The target is a 4Fe4S-binding SPASM domain-containing protein from Nitrospirota.

Target sequence, possibly a single domain of the protein: MIYWLHIARQNDRTMLHKDRCPAVPSHNITTDFWEGGWFEYPDKERALAAMEQSGTNDHRKCPLCKP

Starting antibody Fv, with heavy (HC) and light (LC) chains each numbered sequentially: VH: EVQLVQSGAEVKKPGSSVKVSCKASGGTFSKYGYSWVRQAPGQGLEWMGGIIHSLDAINYAQKFQGRVTITADESTSTAYMELSSLRSEDTAVYYCARAPLSTSSKVDYKISWGQGTLVTVSS VL: NFMLTQPHSVSESPGKTVTISCTRSSGSIENYNVYWYQQRPGSAPTTVIYRNNKRPSGVPDRFSGSIDSSSNSASLTISGLKTEDEADYYCQSSDSSLPGFVFGGGTKLTVL

Folding the sequences together gives this model.
């Protein structure tokens, strides 16, 4: 199952989402190489590993899709 | 103290490819995001693409999709940009730039730029 | 896609204050961080403002950045102008629907 990270370094936050979460945009482009953006991963384990490499400290799970 | 050292100037013929290197002399490669930016003579800055190796993230500007390839070699702390099917309008100075991924207030958030690599495309 | 529009050139006398604008064509400028770069002739760019209004270490406090939501623009303000401030200045921002960055067209600052 595909998982998503939303990395927002401005807010010191990375949020984990499931595939098809309503909060995930229809276009999965990294928006700013300095600030982060949306990143797609083939499974939860890779998404969680990337979260640890995000450079952010506030790691959360999306309350809508409950990944 | 952190330096990004790019490969030397190149002269290329139309239709060929060029590969520019960007070696970091400090910091752990995986703790940074890297971008490639070019500047044609007398023109402004233009983003080409970037890589965040630790996130397995590579993105390209739409204009360069299909012609640009960005790679990294973590073991040598080097990012690469290859541009294929060169035309005269690709004559430019090519810069690499990087910023730390960390949000820590103790990290001096500074975007570092390489010295630039002049690529001249002429017959 | 969106564009960042800057004036082609601005000029001002030493000791005075100049403001360089950066107007975003679509999307709200307040939603995306703005960066400012200085480039002297023959040199690589250097960063003078990050995340709208912050200065990297070593950048004088006479450089400041601001956002104006009503005009959908960012501004770089340089007070106490010095001849060494003569350079090209670029703004840069992003959008959540696009990869990477967009630069403004650049502004040549002349200090007379």
């Amino acid at each position: 199952m595909i998982y998503w990270l939303h990395i927002a370094r401005q807010n010191d936050r990375t949020m984990l989402h499931k595939d098809r979460c309503p909060a995930v945009p229809s276009h999965n482009i990294t928006t700013d190489f300095w600030e982060g953006g949306w990143f797609e991963y083939p499974d939860k384990e890779r998404a969680l590993a990337a979260m640890e490499q995000s450079g952010t400290n506030d790691h959360r799970k999306c309350p809508l899709c409950k990944p | 103290e952190v330096q990004l050292v790019q490969s030397g100037a190149e002269v290329k013929k139309p239709g060929s490819s060029v590969k520019v290197s960007c070696k970091a002399s400090g910091g752990t490669f995986s703790k940074y995001g890297y971008s490639w930016v070019r500047q044609a003579p007398g023109q402004g800055l233009e983003w080409m693409g970037g890589i965040i190796h630790s996130l397995d993230a590579i993105n390209y500007a739409q204009k360069f999709q299909g012609r640009v390839t960005i790679t990294a070699d973590e073991s040598t702390s080097t990012a690469y940009m290859e541009l294929s099917s060169l035309r005269s309008e690709d004559t430019a100075v090519y810069y690499c730039a990087r910023a730390p991924l960390s949000t820590s207030s103790k990290v001096d958030y500074k975007i570092s730029w390489g010295q630039g690599t002049l690529v001249t495309v002429s017959s | 896609n969106f564009m960042l529009t800057q004036p082609h050139s601005v000029s001002e006398s030493p000791g005075k204050t100049v403001t360089i604008s950066c107007t975003r064509s679509s999307g709200s400028i307040e939603n995306y961080n703005v960066y400012w770069y200085q480039q002297r002739p023959g040199s690589a760019p250097t960063t003078v403002i990050y995340r709208n209004n912050k200065r990297p270490s070593g950048v004088p406090d006479r450089f400041s950045g601001s956002i104006d939501s009503s005009s959908n623009s960012a501004s770089l303000t340089i007070s106490g102008l010095k001849t060494e401030d003569e350079a090209d200045y670029y703004c840069q921002s992003s959008d959540s629907s696009l990869p990477g960055f967009v630069f403004g067209g650049g502004t040549k600052l002349t200090v007379l």

All structures and effects on binding described here are computed predictions, and none has been measured in a laboratory.

The first variant combines LC N33→V and LC L98→R, and the thing to know about this pair is that it strengthens the predicted interaction with the target. In CDR-L1, N33 hydrogen-bonds to target Q10 and E35. Valine gives up those bonds but rests against both residues, perhaps suiting the hydrocarbon stems of their side chains. In CDR-L3, L98 only grazes target T30, and arginine is similarly peripheral, near target N28 and T30. The gain cannot be assigned to either edit alone, and both are carried forward as the current lead.

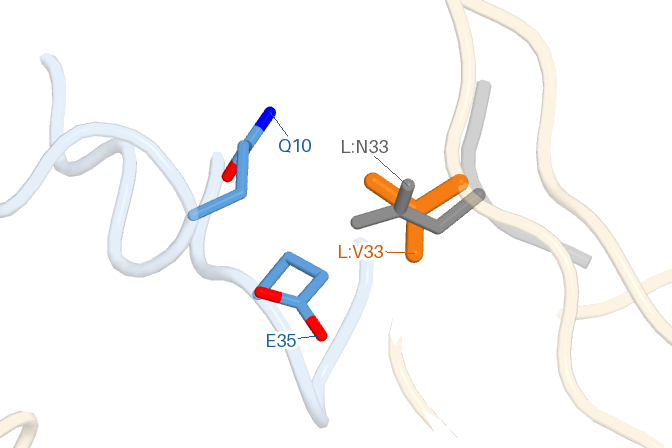
LC N33→V beside target Q10 and E35, with the old side chain in gray, the new one in orange and target residues in blue. In every panel, a dashed line is a polar contact in that particular model; a bond that most other predictions lack is treated as absent in the text.

Here HC L101→K with LC F101→M lowers predicted binding relative to the current lead. In CDR-H3, lysine retains leucine's contact and backbone hydrogen bond with target R9 and adds a bond to the backbone of target Q53. In CDR-L3, methionine still meets target F33 and W34 but loses phenylalanine's contact with D32. Nearby, HC L55 and HC N59 disengage from target F39 and F33, respectively. Either a positive charge beside target R9 or the missing aromatic ring could be responsible, and neither edit is kept.

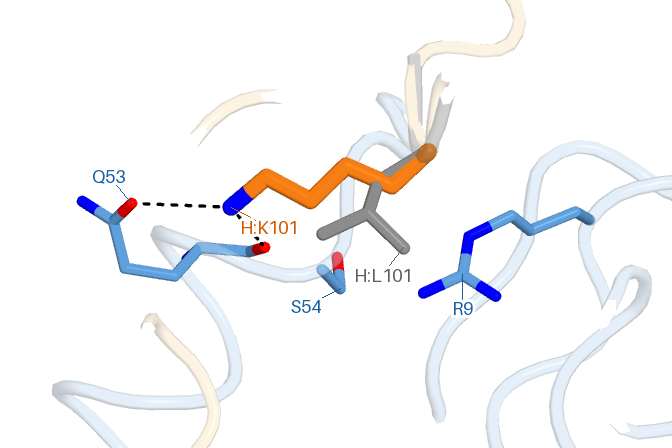
HC L101→K with target R9, Q53 and S54.

With LC R51→W introduced, the modelled affinity for the target falls sharply. This CDR-L2 arginine forms a salt bridge with target E35, whereas tryptophan lies against target R9 and Q10. LC Y35 also loses its hydrogen bond and packing with E35. A new bond from HC Y109 to the backbone of target W34 does not compensate, which suggests that the acidic side chain needs its charged and polar partners. The arginine stays.

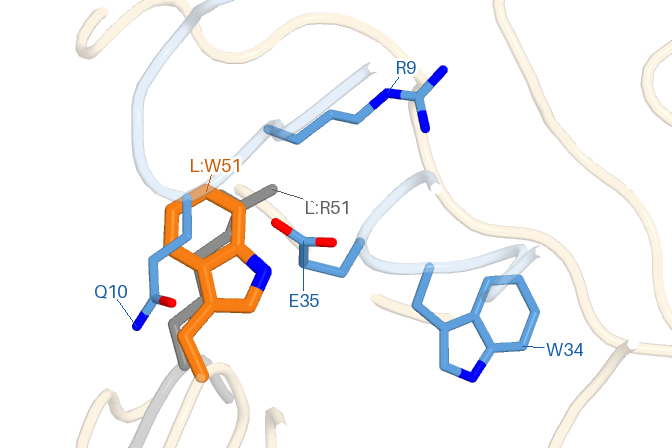
LC R51→W with target R9, Q10, W34 and E35.

The thing to know about HC I51→F is that it leaves the predicted interaction essentially alone. Both isoleucine and phenylalanine make only glancing contact with target F33 from this CDR-H2 position, so the ring adds little to the interface. The hydrogen bond from LC S94 to target D32 disappears without evident cost, implying that it contributes little. The current lead is unchanged.

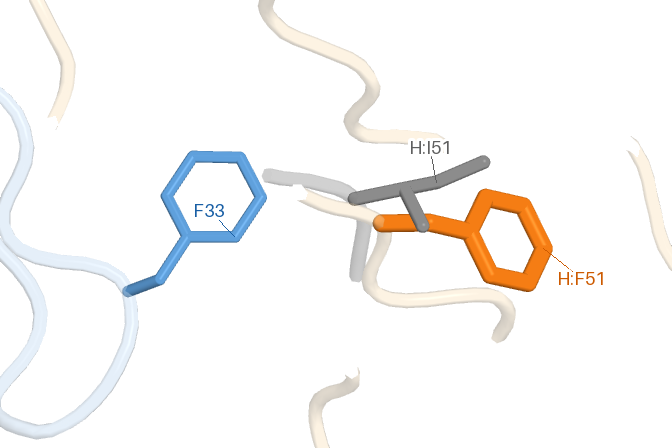
HC I51→F with target F33.

Here LC S96→D together with LC R98→M keeps computed binding about steady. Both sit in CDR-L3. The serine's backbone hydrogen bond to target T30 gives way to a faint contact, while methionine skims target T30 and T31 much as arginine skims N28 and T30. HC L55 also loses contact with target I7. This edge of the interface appears tolerant of changes in charge, but the edits are not adopted.

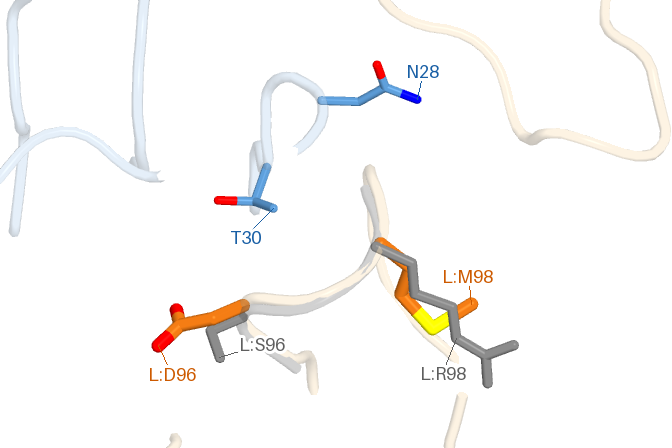
LC S96→D and LC R98→M with target N28 and T30.

With LC F101→K introduced, predicted affinity drops. Phenylalanine lies against target D32, F33 and W34, while lysine keeps only W34 and forms no salt bridge with D32. HC W47, L55 and A97 also lose their respective contacts with target F33, I7 and W34. A flexible, charged side chain is probably a poor substitute for a flat nonpolar ring beside the target's aromatic pair, and the current lead retains phenylalanine.

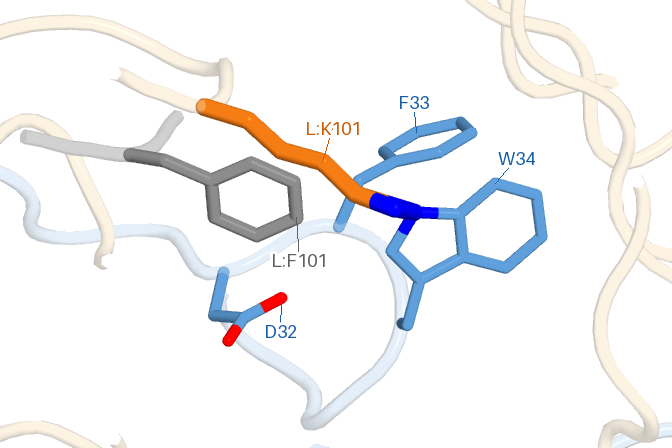
LC F101→K with target D32, F33 and W34.

The next variant pairs HC G33→I with HC T103→Y, and the point to note is that it weakens the modelled interaction. In CDR-H1, isoleucine reaches target F33 and W34, where glycine hardly meets W34. In CDR-H3, threonine contacts target R9 and D12 and hydrogen-bonds through its side chain to D12 and the backbone of G55. Tyrosine preserves the D12 contact and a backbone-to-backbone bond with G55, but loses R9 and the side-chain bonds. Losing the small, well-placed hydroxyl may outweigh the added packing, although the isoleucine could itself be unfavorable. Both edits are dropped.

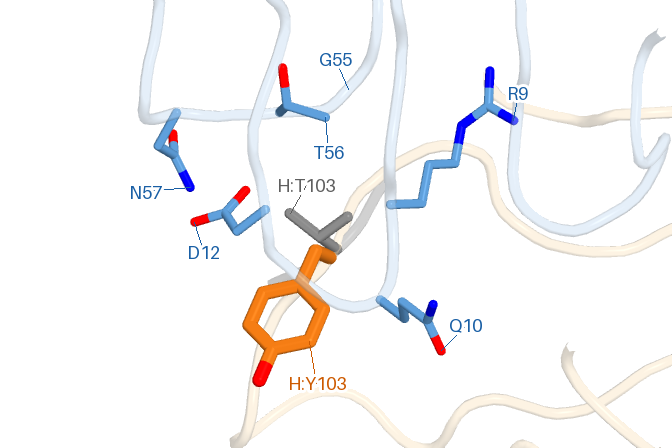
HC T103→Y with target R9, Q10, D12, G55, T56 and N57.

Here HC A97→W reduces expected binding. At the base of CDR-H3, alanine and tryptophan both touch target W34. With the larger residue, however, W34 loses its packing with HC I111 and LC Y35 and its hydrogen bond with LC Y37. The added bulk seems to disturb a pocket that the two chains build together, and alanine is retained.

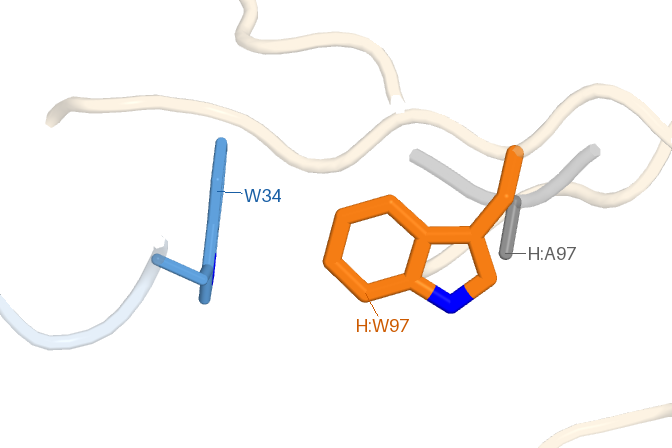
HC A97→W with target W34.

With HC N59→R introduced, the predicted affinity of the binder for the target rises. This CDR-H2 residue lies against target F33 both before and after the edit, and no new hydrogen bond or salt bridge appears, so the contacts do not explain the gain. Arginine's long side chain and flat, charged tip can pair well with an aromatic ring, but that remains conjecture. This variant becomes the current lead, carrying HC R59 alongside LC V33 and LC R98.

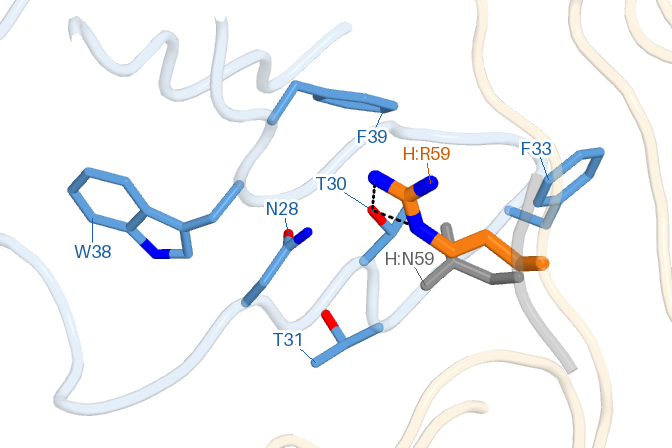
HC N59→R with target N28, T30, T31, F33, W38 and F39.

The thing to know about LC V33→N combined with LC F101→D is that it greatly weakens the predicted interaction. The restored asparagine hydrogen-bonds to target E35 but lacks valine's contact with Q10. Aspartate abandons the ring's contacts with target D32, F33 and W34 and puts a negative charge close to that of D32. Target W34 also loses its contact with HC A97 and its bond with LC Y37. Repulsion and lost aromatic packing are plausible causes, though the asparagine may share in the effect. Neither edit is carried forward.

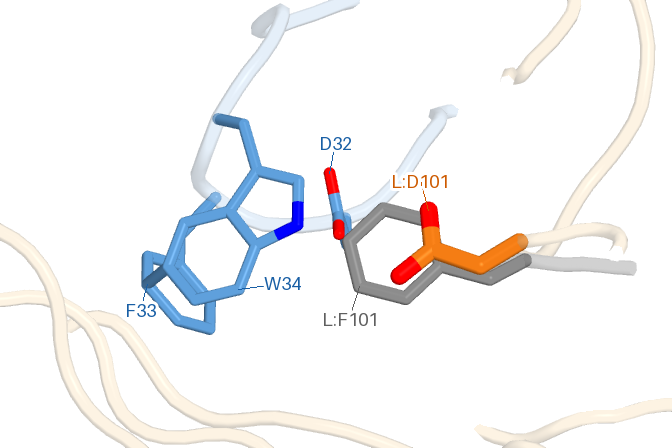
LC F101→D with target D32, F33 and W34.

Here LC Y35→S lowers modelled binding. The CDR-L1 tyrosine lays its ring against target W34 and E35 and hydrogen-bonds to E35. Serine makes no lasting contact with the target, and the bond between LC Y37 and target W34 is lost too. A hydroxyl alone is apparently insufficient without the ring's reach and surface, so tyrosine remains.

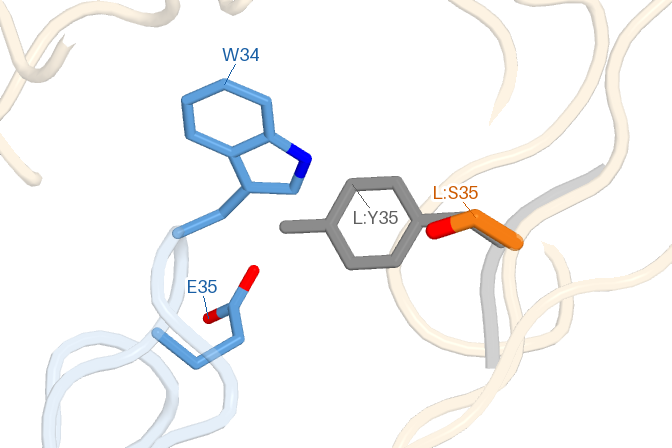
LC Y35→S with target W34 and E35.

With HC R59→N and LC V33→N introduced together, computed affinity falls steeply. Both edits restore starting residues. HC N59 still touches target F33, and LC N33 gains a hydrogen bond to target E35 while losing Q10. LC R51 no longer lies against Q10 and E35, although HC I52 gains target F39. The fall is larger than the earlier gain from HC N59→R alone, which suggests that LC V33 also helps, possibly by supporting the placement of LC R51. The current lead stands.

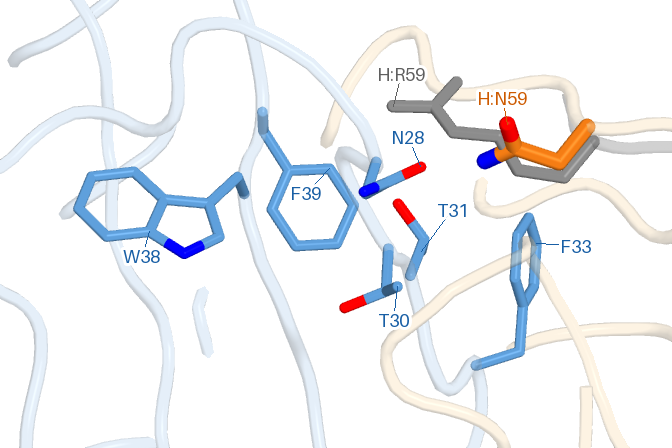
HC R59→N with target N28, T30, T31, F33, W38 and F39.

The point to note about HC G50→W is that it severely weakens the expected interaction. Glycine in CDR-H2 scarcely reaches target F33, whereas tryptophan contacts both F33 and F39. HC S35 also gains target F33 and LC Q92 bonds to target W34, but HC R59 loses its contact with F33. The large ring probably takes up room needed for the existing fit around F33, and the edit is discarded.

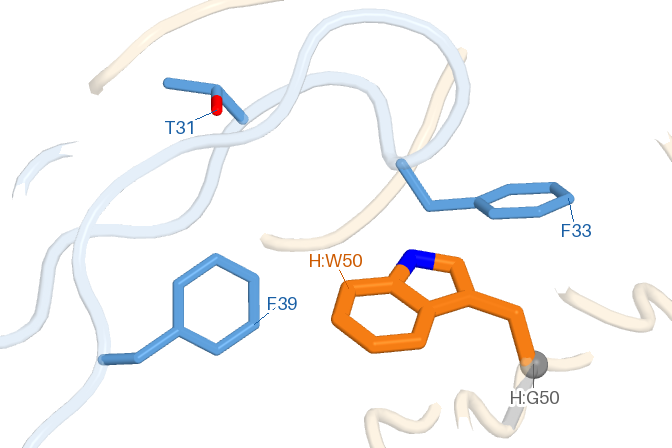
HC G50→W with target T31, F33 and F39.

Here HC G50→I, at the same position, lowers predicted binding. Isoleucine meets target F33 and W34, but HC I52 loses F33, LC R51 loses target Q10, and the backbone hydrogen bond between LC G100 and target T31 disappears. Both replacements thus make contacts of their own at the expense of others, and the bulkier one costs more, consistent with a site that has little spare room. Glycine is kept.

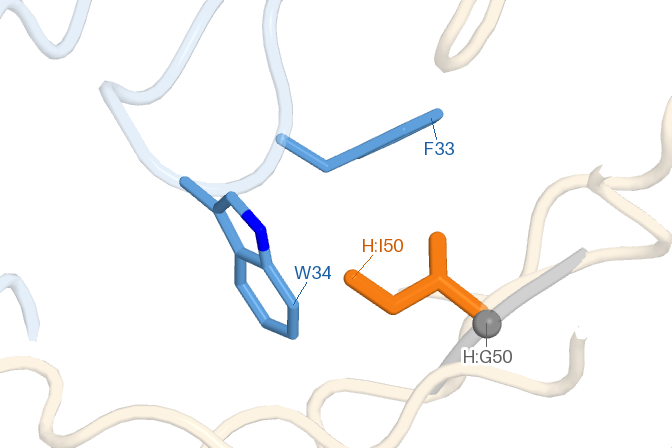
HC G50→I with target F33 and W34.

With HC R98→I introduced, modelled affinity declines. At the base of CDR-H3, either residue is only marginally in contact with target W34, and the visible loss is the contact between LC R51 and target Q10. These changes do not readily explain the result. Arginine may help hold the loop in shape, and it stays in the current lead.

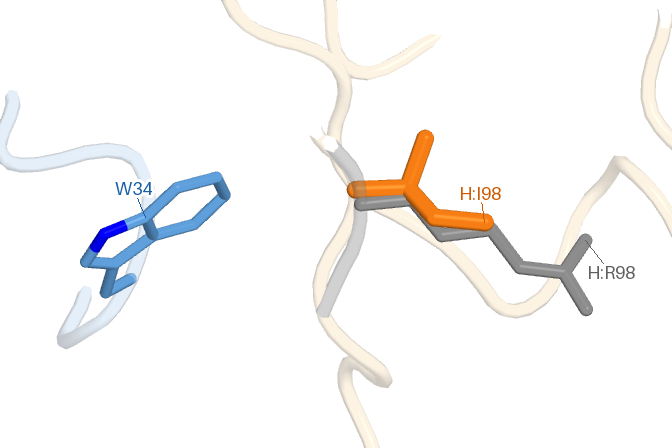
HC R98→I with target W34.

The best design overall carries HC N59→R, LC N33→V and LC L98→R. It is predicted to bind far better than the starting antibody, with moderate confidence in the modelled interface.

Final sequence: VH: EVQLVQSGAEVKKPGSSVKVSCKASGGTFSKYGYSWVRQAPGQGLEWMGGIIHSLDAIRYAQKFQGRVTITADESTSTAYMELSSLRSEDTAVYYCARAPLSTSSKVDYKISWGQGTLVTVSS VL: NFMLTQPHSVSESPGKTVTISCTRSSGSIENYVVYWYQQRPGSAPTTVIYRNNKRPSGVPDRFSGSIDSSSNSASLTISGLKTEDEADYYCQSSDSSRPGFVFGGGTKLTVL

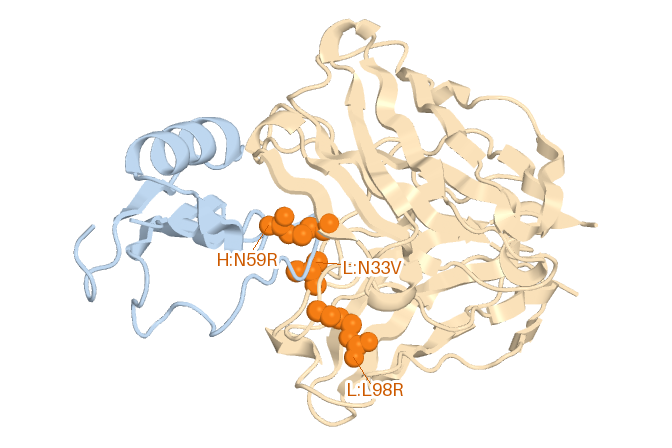
The whole final complex, with the target in pale blue, the binder in pale orange and side chains that differ from the start as orange spheres.

The predictions favor a binder that encloses target F33 and W34 without crowding them. Target F33 is met by HC W47, I52 and R59, with arginine preferred to asparagine at HC 59. Target W34 sits among HC S35, A97, A99 and I111 and hydrogen-bonds to LC Y37. Aromatic rings at LC F101 and LC Y35 complete this enclosure, while small residues at HC G50 and HC A97 appear to leave the necessary space. Alongside, nonpolar HC L55 covers target I7, F39 and A50.

Around this core, the models favor a positive LC R51 and a hydrogen-bonding LC Y35 for target E35, probably valine at LC 33, and possibly the small hydroxyl of HC T103 for target D12 and G55. They also favor retaining HC R98 despite its minimal contact, whereas HC 51, LC 96 and LC 98 tolerate the replacements tried. They disfavor charge at LC 101, loss of the partners of target E35, and bulky side chains that gain contacts by displacing their neighbors from the target's aromatic pair.